The binder covered a helix and the neighbouring strand edge on a helicase ATP-binding domain-containing protein from Pseudomonadota. This surface is largely small and aliphatic side chains, bordered by charged ones. The binder was a nanobody, numbered here sequentially along its chain rather than by an antibody scheme. All structures and effects on binding came from computational prediction, not from laboratory measurement.

Target: MNRLPIDDVLPALRQALAEHHEAVLEAPPGAGKTTRVPLALLGEPWLAGQSILMLEPRRLAARAAAERLASELGESVGETVGYRIRLDSKVGPQTRIEVVTEGILARRLQDDPALDGVGLVIFDEFHDLLIAHKSSFYCQKITAHPAQPLG

Starting nanobody: QVQLQESGGGLVQAGGSLRLSCAASGQTSSIFFVGWFRQAPGKEREFVALINSSGDSAYYADSVQGRFTISRDNAETTVYLQMNSLKPEDTAVYYCAATVIRYGRIVLRYDYWGQGTQVTVSS

Structure prediction before any mutation:
């Protein structure tokens, strides 16, 4: 696997999430955020086999991200990495990383507010990933984007 | 603004030891992780070690685990890298780098880098 600029911060990301339950990863487009980060976190002990839910703002971006992640594993979409978008989904019983759009996440929260089986939520922003343990997400803080302070 | 200055590099024989220092100045209270990286001629920069703000948690690259120790002096805002059992493969320019807290959150980008210090391990 070729080295990408994001690889320099992956050790710090692992430690931040082990200790503080949330972090912001700031990197330019093309640094490898969406293709490296979910995979780097999948084996973390605190995740305890739970899944990762990654929010992409657009349907095509969600599908493309899932395809890129699955390709990095040498798999097809619907195995370890899947997606759900309106009127189209590819997930399977082995899926540990699920890429979704905001509407799908909102529907999921209505039906399953506890996000059973999810350990980590990632919000993909243009310059940032917002990464939080599911427990930090409970207060819905993740929908308030930190790059645009409410003040 | 944070400034980082490495020191302690030099020439040492294989099997020897060196201790690198990374002294921080400026808005040092915003520093969260300090990491050490190294770059050998013709190779890409690689991660060596990192330490958190309190100094109670450290992580190491596999290639240096058990030989290098990162530590932090909270009173002096200085991070050390103790390098023992040095090998010729450890020859590189060593850099320290820092991430910061912004907007009350840990932002994972190494914003600040030192100038580097040369470590040369001879046979």
């Amino acid at each position: 696997m070729n080295r990408l600029p994001i690889d320099d911060v992956l050790p710090a990301l692992r430690q931040a999430l082990a200790e503080h339950h949330e972090a912001v990863l700031e990197a330019p487009p093309g640094a490898g955020k969406t293709t490296r980060v979910p995979l780097a976190l999948l084996g973390e002990p605190w995740l305890a086999g739970q899944s990762i839910l990654m929010l992409e703002p657009r349907r095509l971006a969600a599908r493309a991200a899932a395809e890129r992640l699955a390709s990095e594993l040498g798999e097809s979409v619907g195995e370890t990495v899947g997606y759900r978008i309106r009127l189209d989904s590819k997930v399977g019983p082995q899926t540990r990383i699920e890429v979704v759009t905001e509407g799908i996440l909102a529907r999921r929260l209505q039906d399953d507010p506890a996000l059973d089986g999810v350990g980590l939520v990632i919000f993909d922003e243009f310059h940032d990933l917002l990464i939080a343990h599911k427990s930090s997400f409970y207060c819905q803080k993740i929908t308030a984007h930190p790059a645009q302070p409410l003040g | 603004q944070v400034q980082l200055q490495e020191s302690g590099g030099g020439l040492v024989q294989a099997g020897g030891s060196l201790r690198l220092s990374c002294a921080a100045s400026g808005q040092t209270s915003s520093i969260f992780f300090v990491g050490w990286f190294r770059q050998a001629p013709g190779k890409e920069r690689e991660f060596v070690a990192l330490i958190n703000s309190s100094g109670d948690s450290a992580y190491y690259a596999d290639s240096v685990q058990g030989r290098f120790t990162i530590s932090r002096d909270n009173a002096e805002t200085t991070v050390y890298l103790q390098m023992n059992s040095l090998k010729p493969e450890d020859t590189a320019v060593y850099y320290c780098a820092a991430t910061v807290i912004r907007y009350g959150r840990i932002v994972l980008r190494y914003d600040y880098w030192g100038q580097g210090t040369q470590v040369t391990v001879s046979s």

At the outset, the nanobody's framework and CDR2 lay along the target helix from D8 to E19, while CDR3 ran beside the strand carrying V24 and E26. Each step introduced one nanobody mutation into the template, meaning the best design so far.

## Step 1: I106Q

I106Q in CDR3 was predicted to be strongly deleterious. The isoleucine had rested against target A16 and H20 while its backbone hydrogen-bonded to V24. With glutamine, the complex could not be modelled confidently, perhaps because a flexible, polar side chain fitted that spot poorly.

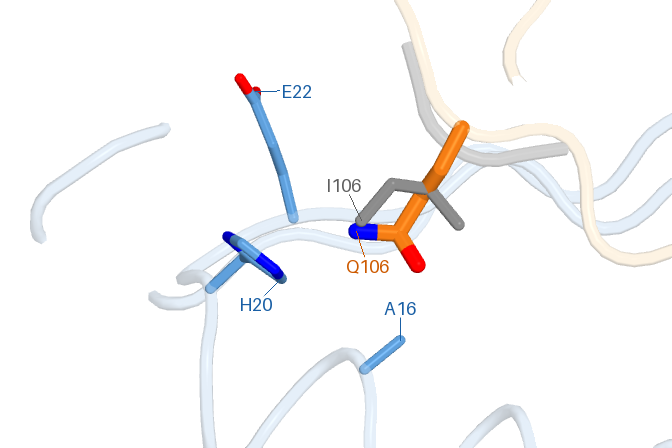
I106Q near target A16, H20 and E22, with the old side chain gray, the new one orange and target residues blue. Here and below, any dashes link polar atoms that lie close in one sampled model; the description keeps to bonds found in a majority of the models.

## Step 2: V107I

V107I in CDR3 made the modelled interaction stronger. Valine had touched only target E26; isoleucine also reached V24, and nanobody R109 added packing against E26. The extra carbon probably covered more of the strand while preserving the beta-branching that suits an extended backbone. This design became the template.

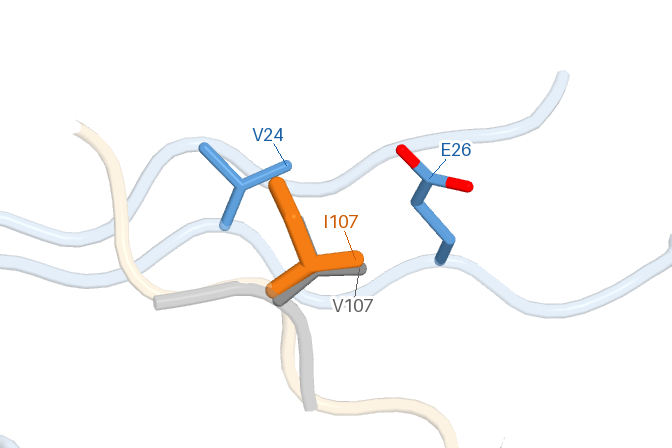
V107I beside target V24 and E26.

## Step 3: I106V

I106V brought a large predicted loss. No reliable arrangement replaced the isoleucine's contacts with target A16, H20 and V24. Valine is also hydrophobic and beta-branched, so reach seemed to matter here as well as chemistry.

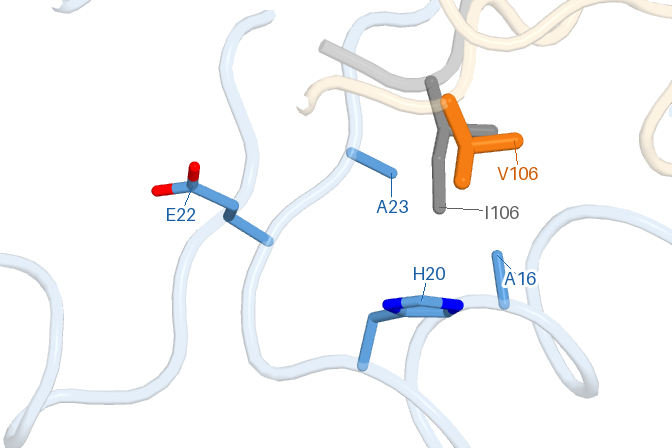
I106V near target A16, H20, E22 and A23.

## Step 4: Y110F

With Y110F in CDR3, the modelled interaction became much weaker. Tyrosine had leaned on target V9, and removing just its hydroxyl left the docking uncertain. The hydroxyl had no identified target partner, so the contacts did not explain this loss.

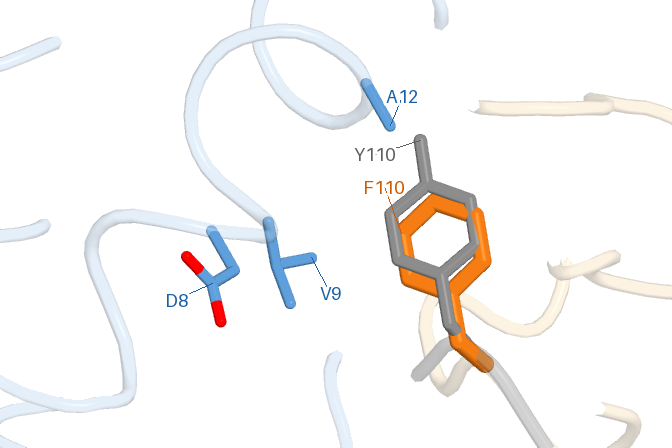
Y110F near target D8, V9 and A12.

## Step 5: L108I

L108I in CDR3 was predicted to be beneficial. Leucine had sat between helix and strand, against target A12, L13, A16, A23 and L25. Isoleucine gave up A16, kept the rest and added packing with V9 and V24. Its backbone retained hydrogen bonding to V24 and now bonded to E26 too. Moving the branch closer to the backbone apparently improved both hydrophobic fit and strand pairing, and the mutation joined V107I in the template.

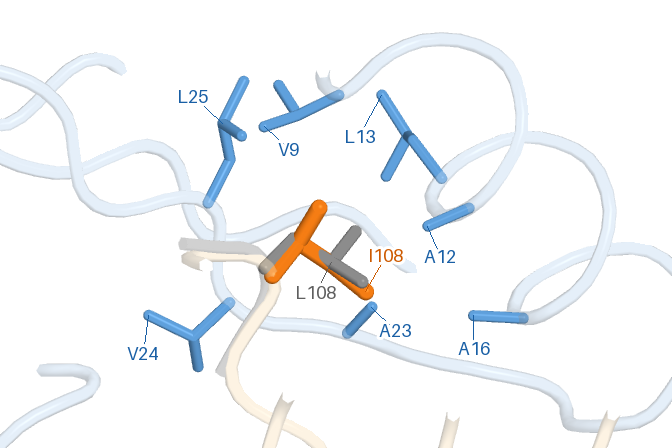
L108I among target V9, A12, L13, A16, A23, V24 and L25.

## Step 6: I101R

I101R in CDR3 came out neutral in the prediction. Neither side chain held a steady contact with the target, which may be why so different a residue was tolerated. The template kept isoleucine.

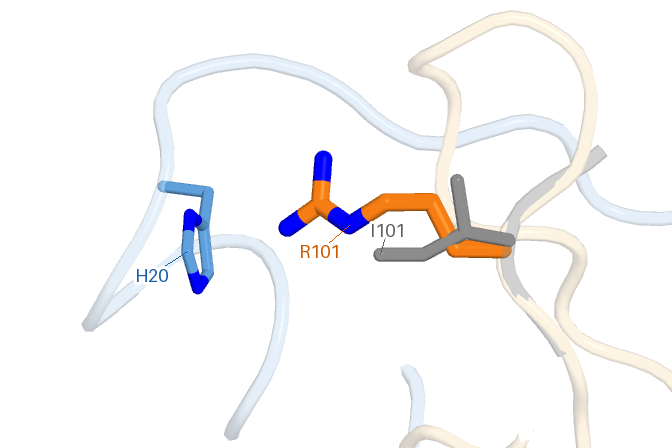
I101R near target H20.

## Step 7: S53W

A large predicted loss followed S53W in CDR2. Neither serine nor tryptophan engaged the target consistently, so direct contacts offered no explanation. The bulky ring may have disturbed the loop that presents nanobody N52 and S57 to the helix.

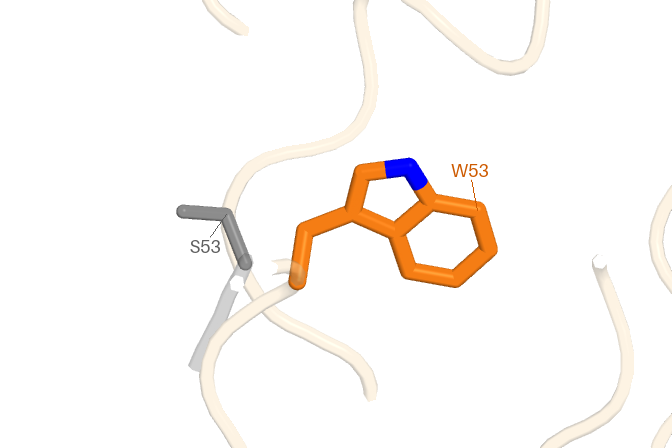
S53W, with no target residue close enough to be drawn.

## Step 8: L50E

L50E in CDR2 was predicted to be highly deleterious. Leucine had covered target P11, A12 and Q15, and the glutamate variant found no dependable binding position. Burying a carboxylate against this uncharged helix face would probably shed water with no compensating salt bridge.

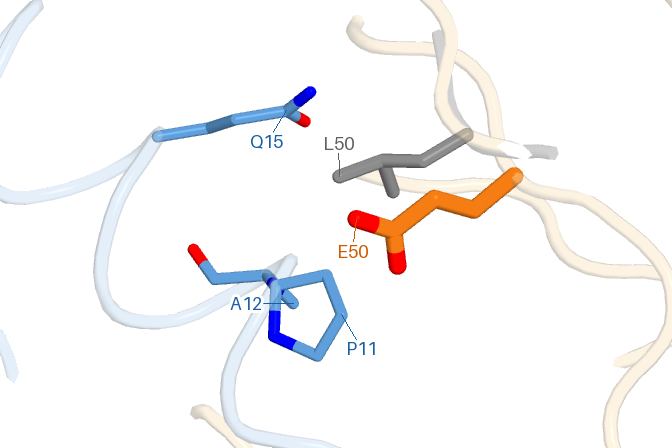
L50E facing target P11, A12 and Q15.

## Step 9: I106V

I106V, now on the template containing I108, made the modelled interaction far weaker. Isoleucine had touched target H20 and paired its backbone with V24; with valine, the placement was again unreliable. The improved fit at 108 did not make up for shortening this side chain.

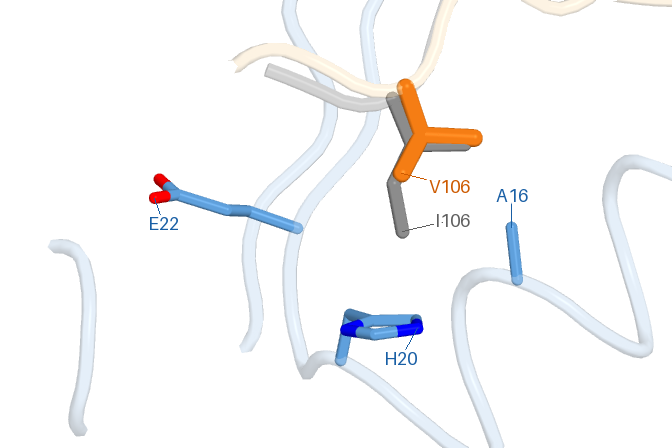
I106V near target A16, H20 and E22.

## Step 10: I107R

For I107R, the predicted loss was large. Isoleucine had spanned target V24 and E26, whereas arginine yielded no convincing complex. Although E26 might seem to invite a positive charge, compact, branched packing appeared to count for more.

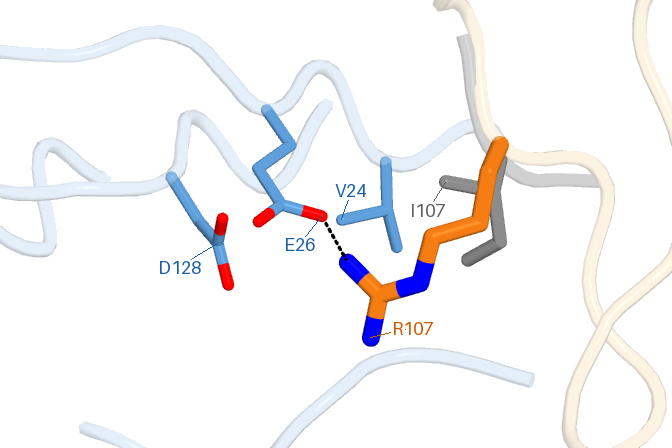
I107R near target V24, E26 and D128.

## Step 11: Y110R

Y110R weakened the modelled interaction sharply. The tyrosine's contact with target V9 gave way to an uncertain docking, despite acidic D8 nearby. Since phenylalanine had also fared badly, the position may need ring and hydroxyl together.

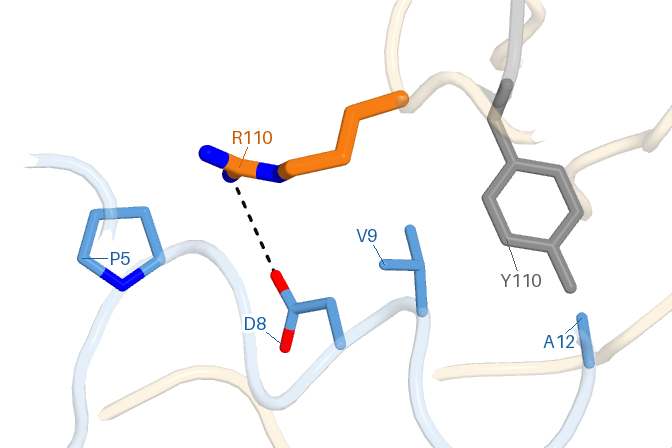
Y110R near target P5, D8, V9 and A12.

## Step 12: R105P

R105P in CDR3 was predicted to be severely deleterious. Arginine had lain against target V24, and the proline variant could not be placed with confidence. Proline removes the long side chain and restricts the backbone, which plausibly distorted the adjacent strand pairing.

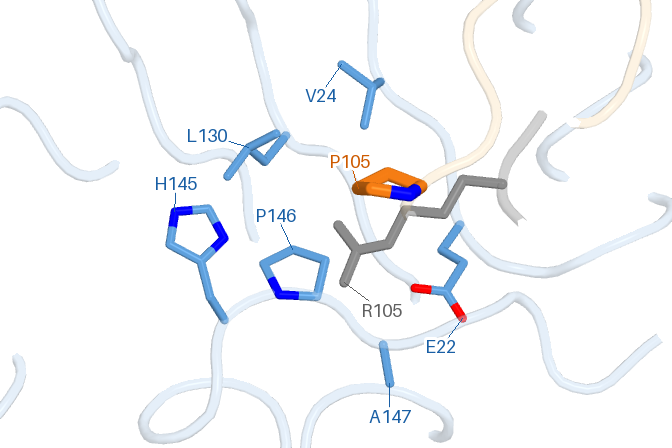
R105P near target E22, V24, L130 and P146.

## Step 13: I107A

I107A produced a steep predicted loss. No well-defined complex remained once the side chain bridging target V24 and E26 was cut to a methyl group. Alanine presumably supplied too little surface and too little preference for a strand conformation.

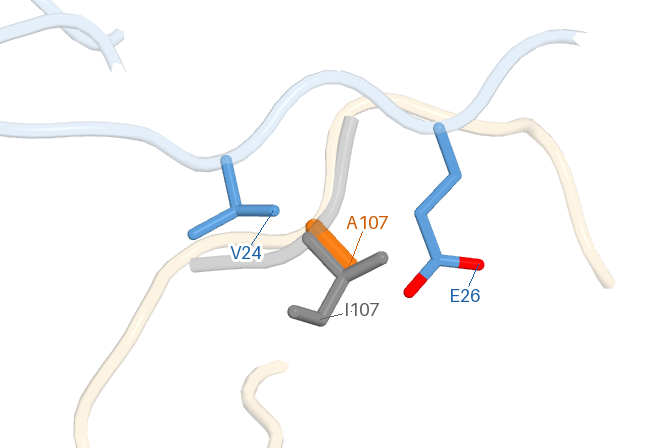
I107A beside target V24 and E26.

## Step 14: T99L

The modelled interaction was much weaker with T99L in CDR3. Threonine had made no lasting target contact, and leucine only grazed A12. Nanobody F32 gained contact with target A16, but S57 lost its hydrogen bond to E19, and both R105 and I108 lost packing with V24. The larger side chain seemed to shift the loops at the expense of established contacts.

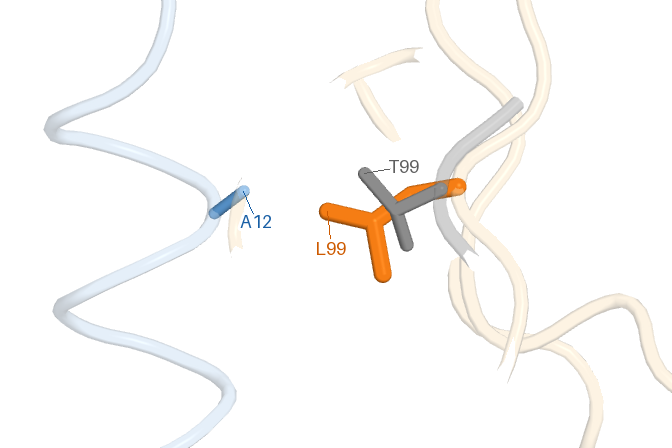
T99L near target A12.

## Step 15: D111A

D111A in CDR3 gave a predicted gain. Neither residue made steady contact with the target, but nanobody I106 regained its packing against A16. The benefit was probably indirect, through a change in loop posture or the removal of negative charge from a loop approaching an acid-bordered surface. The alanine was carried into the template.

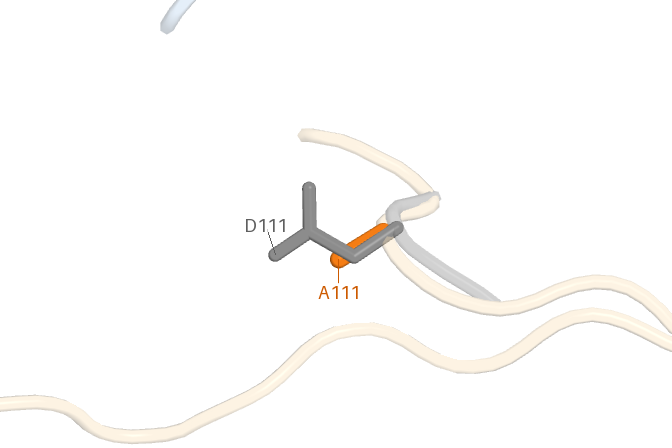
D111A, with no target residue near enough to be drawn.

## Step 16: I107M

I107M was predicted to be deleterious. Methionine still touched target V24 and E26, and nanobody E44 gained contact with target R3, but I108 lost its backbone hydrogen bond to E26. An unbranched side chain apparently supported the strand pairing less well, and isoleucine stayed.

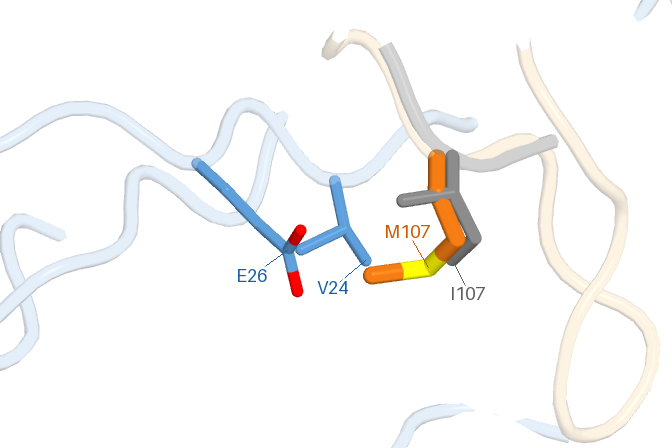
I107M beside target V24 and E26.

## The resulting design

The best design combined V107I, L108I and D111A. Its predicted binding was far better than that of the starting nanobody, and its interface was modelled with confidence.

Final nanobody: QVQLQESGGGLVQAGGSLRLSCAASGQTSSIFFVGWFRQAPGKEREFVALINSSGDSAYYADSVQGRFTISRDNAETTVYLQMNSLKPEDTAVYYCAATVIRYGRIIIRYAYWGQGTQVTVSS

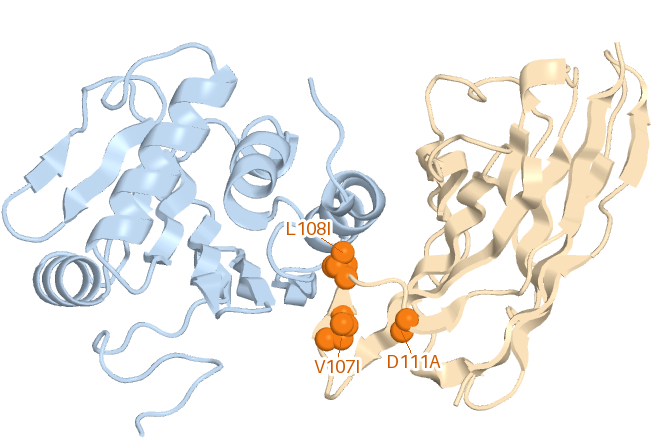
The whole final complex, with the target pale blue, the nanobody pale orange and the side chains that differ from the start as orange spheres.

## What this target wants

Above all, the predictions favored a CDR3 that pairs its backbone with target V24 and E26, using isoleucines at nanobody positions 106 to 108. Position 106 needed hydrophobic reach toward target A16 and H20, 107 did best with a beta-branched side chain spanning V24 and E26, and 108 filled the space between helix and strand. Nanobody Y110 against target V9 tolerated neither replacement tried.

Along the helix, the models favored hydrophobic L50 over target P11 and A12. It was flanked by the nanobody's aromatic F33, F47 and Y59, while N52 and S57 hydrogen-bonded to target E19. At the rim, nanobody R45 formed a salt bridge with target D8, E44 with R3, R105 with E22, and both R102 and R109 with E26. Of these flanking and rim residues, only R105 was tested.

The predictions argued against charged replacements at 50, 107 or 110, shortening 106 or 107, and proline at 105. Even away from direct contacts, they favored alanine over aspartate at 111 and disfavored added bulk at 53 and 99.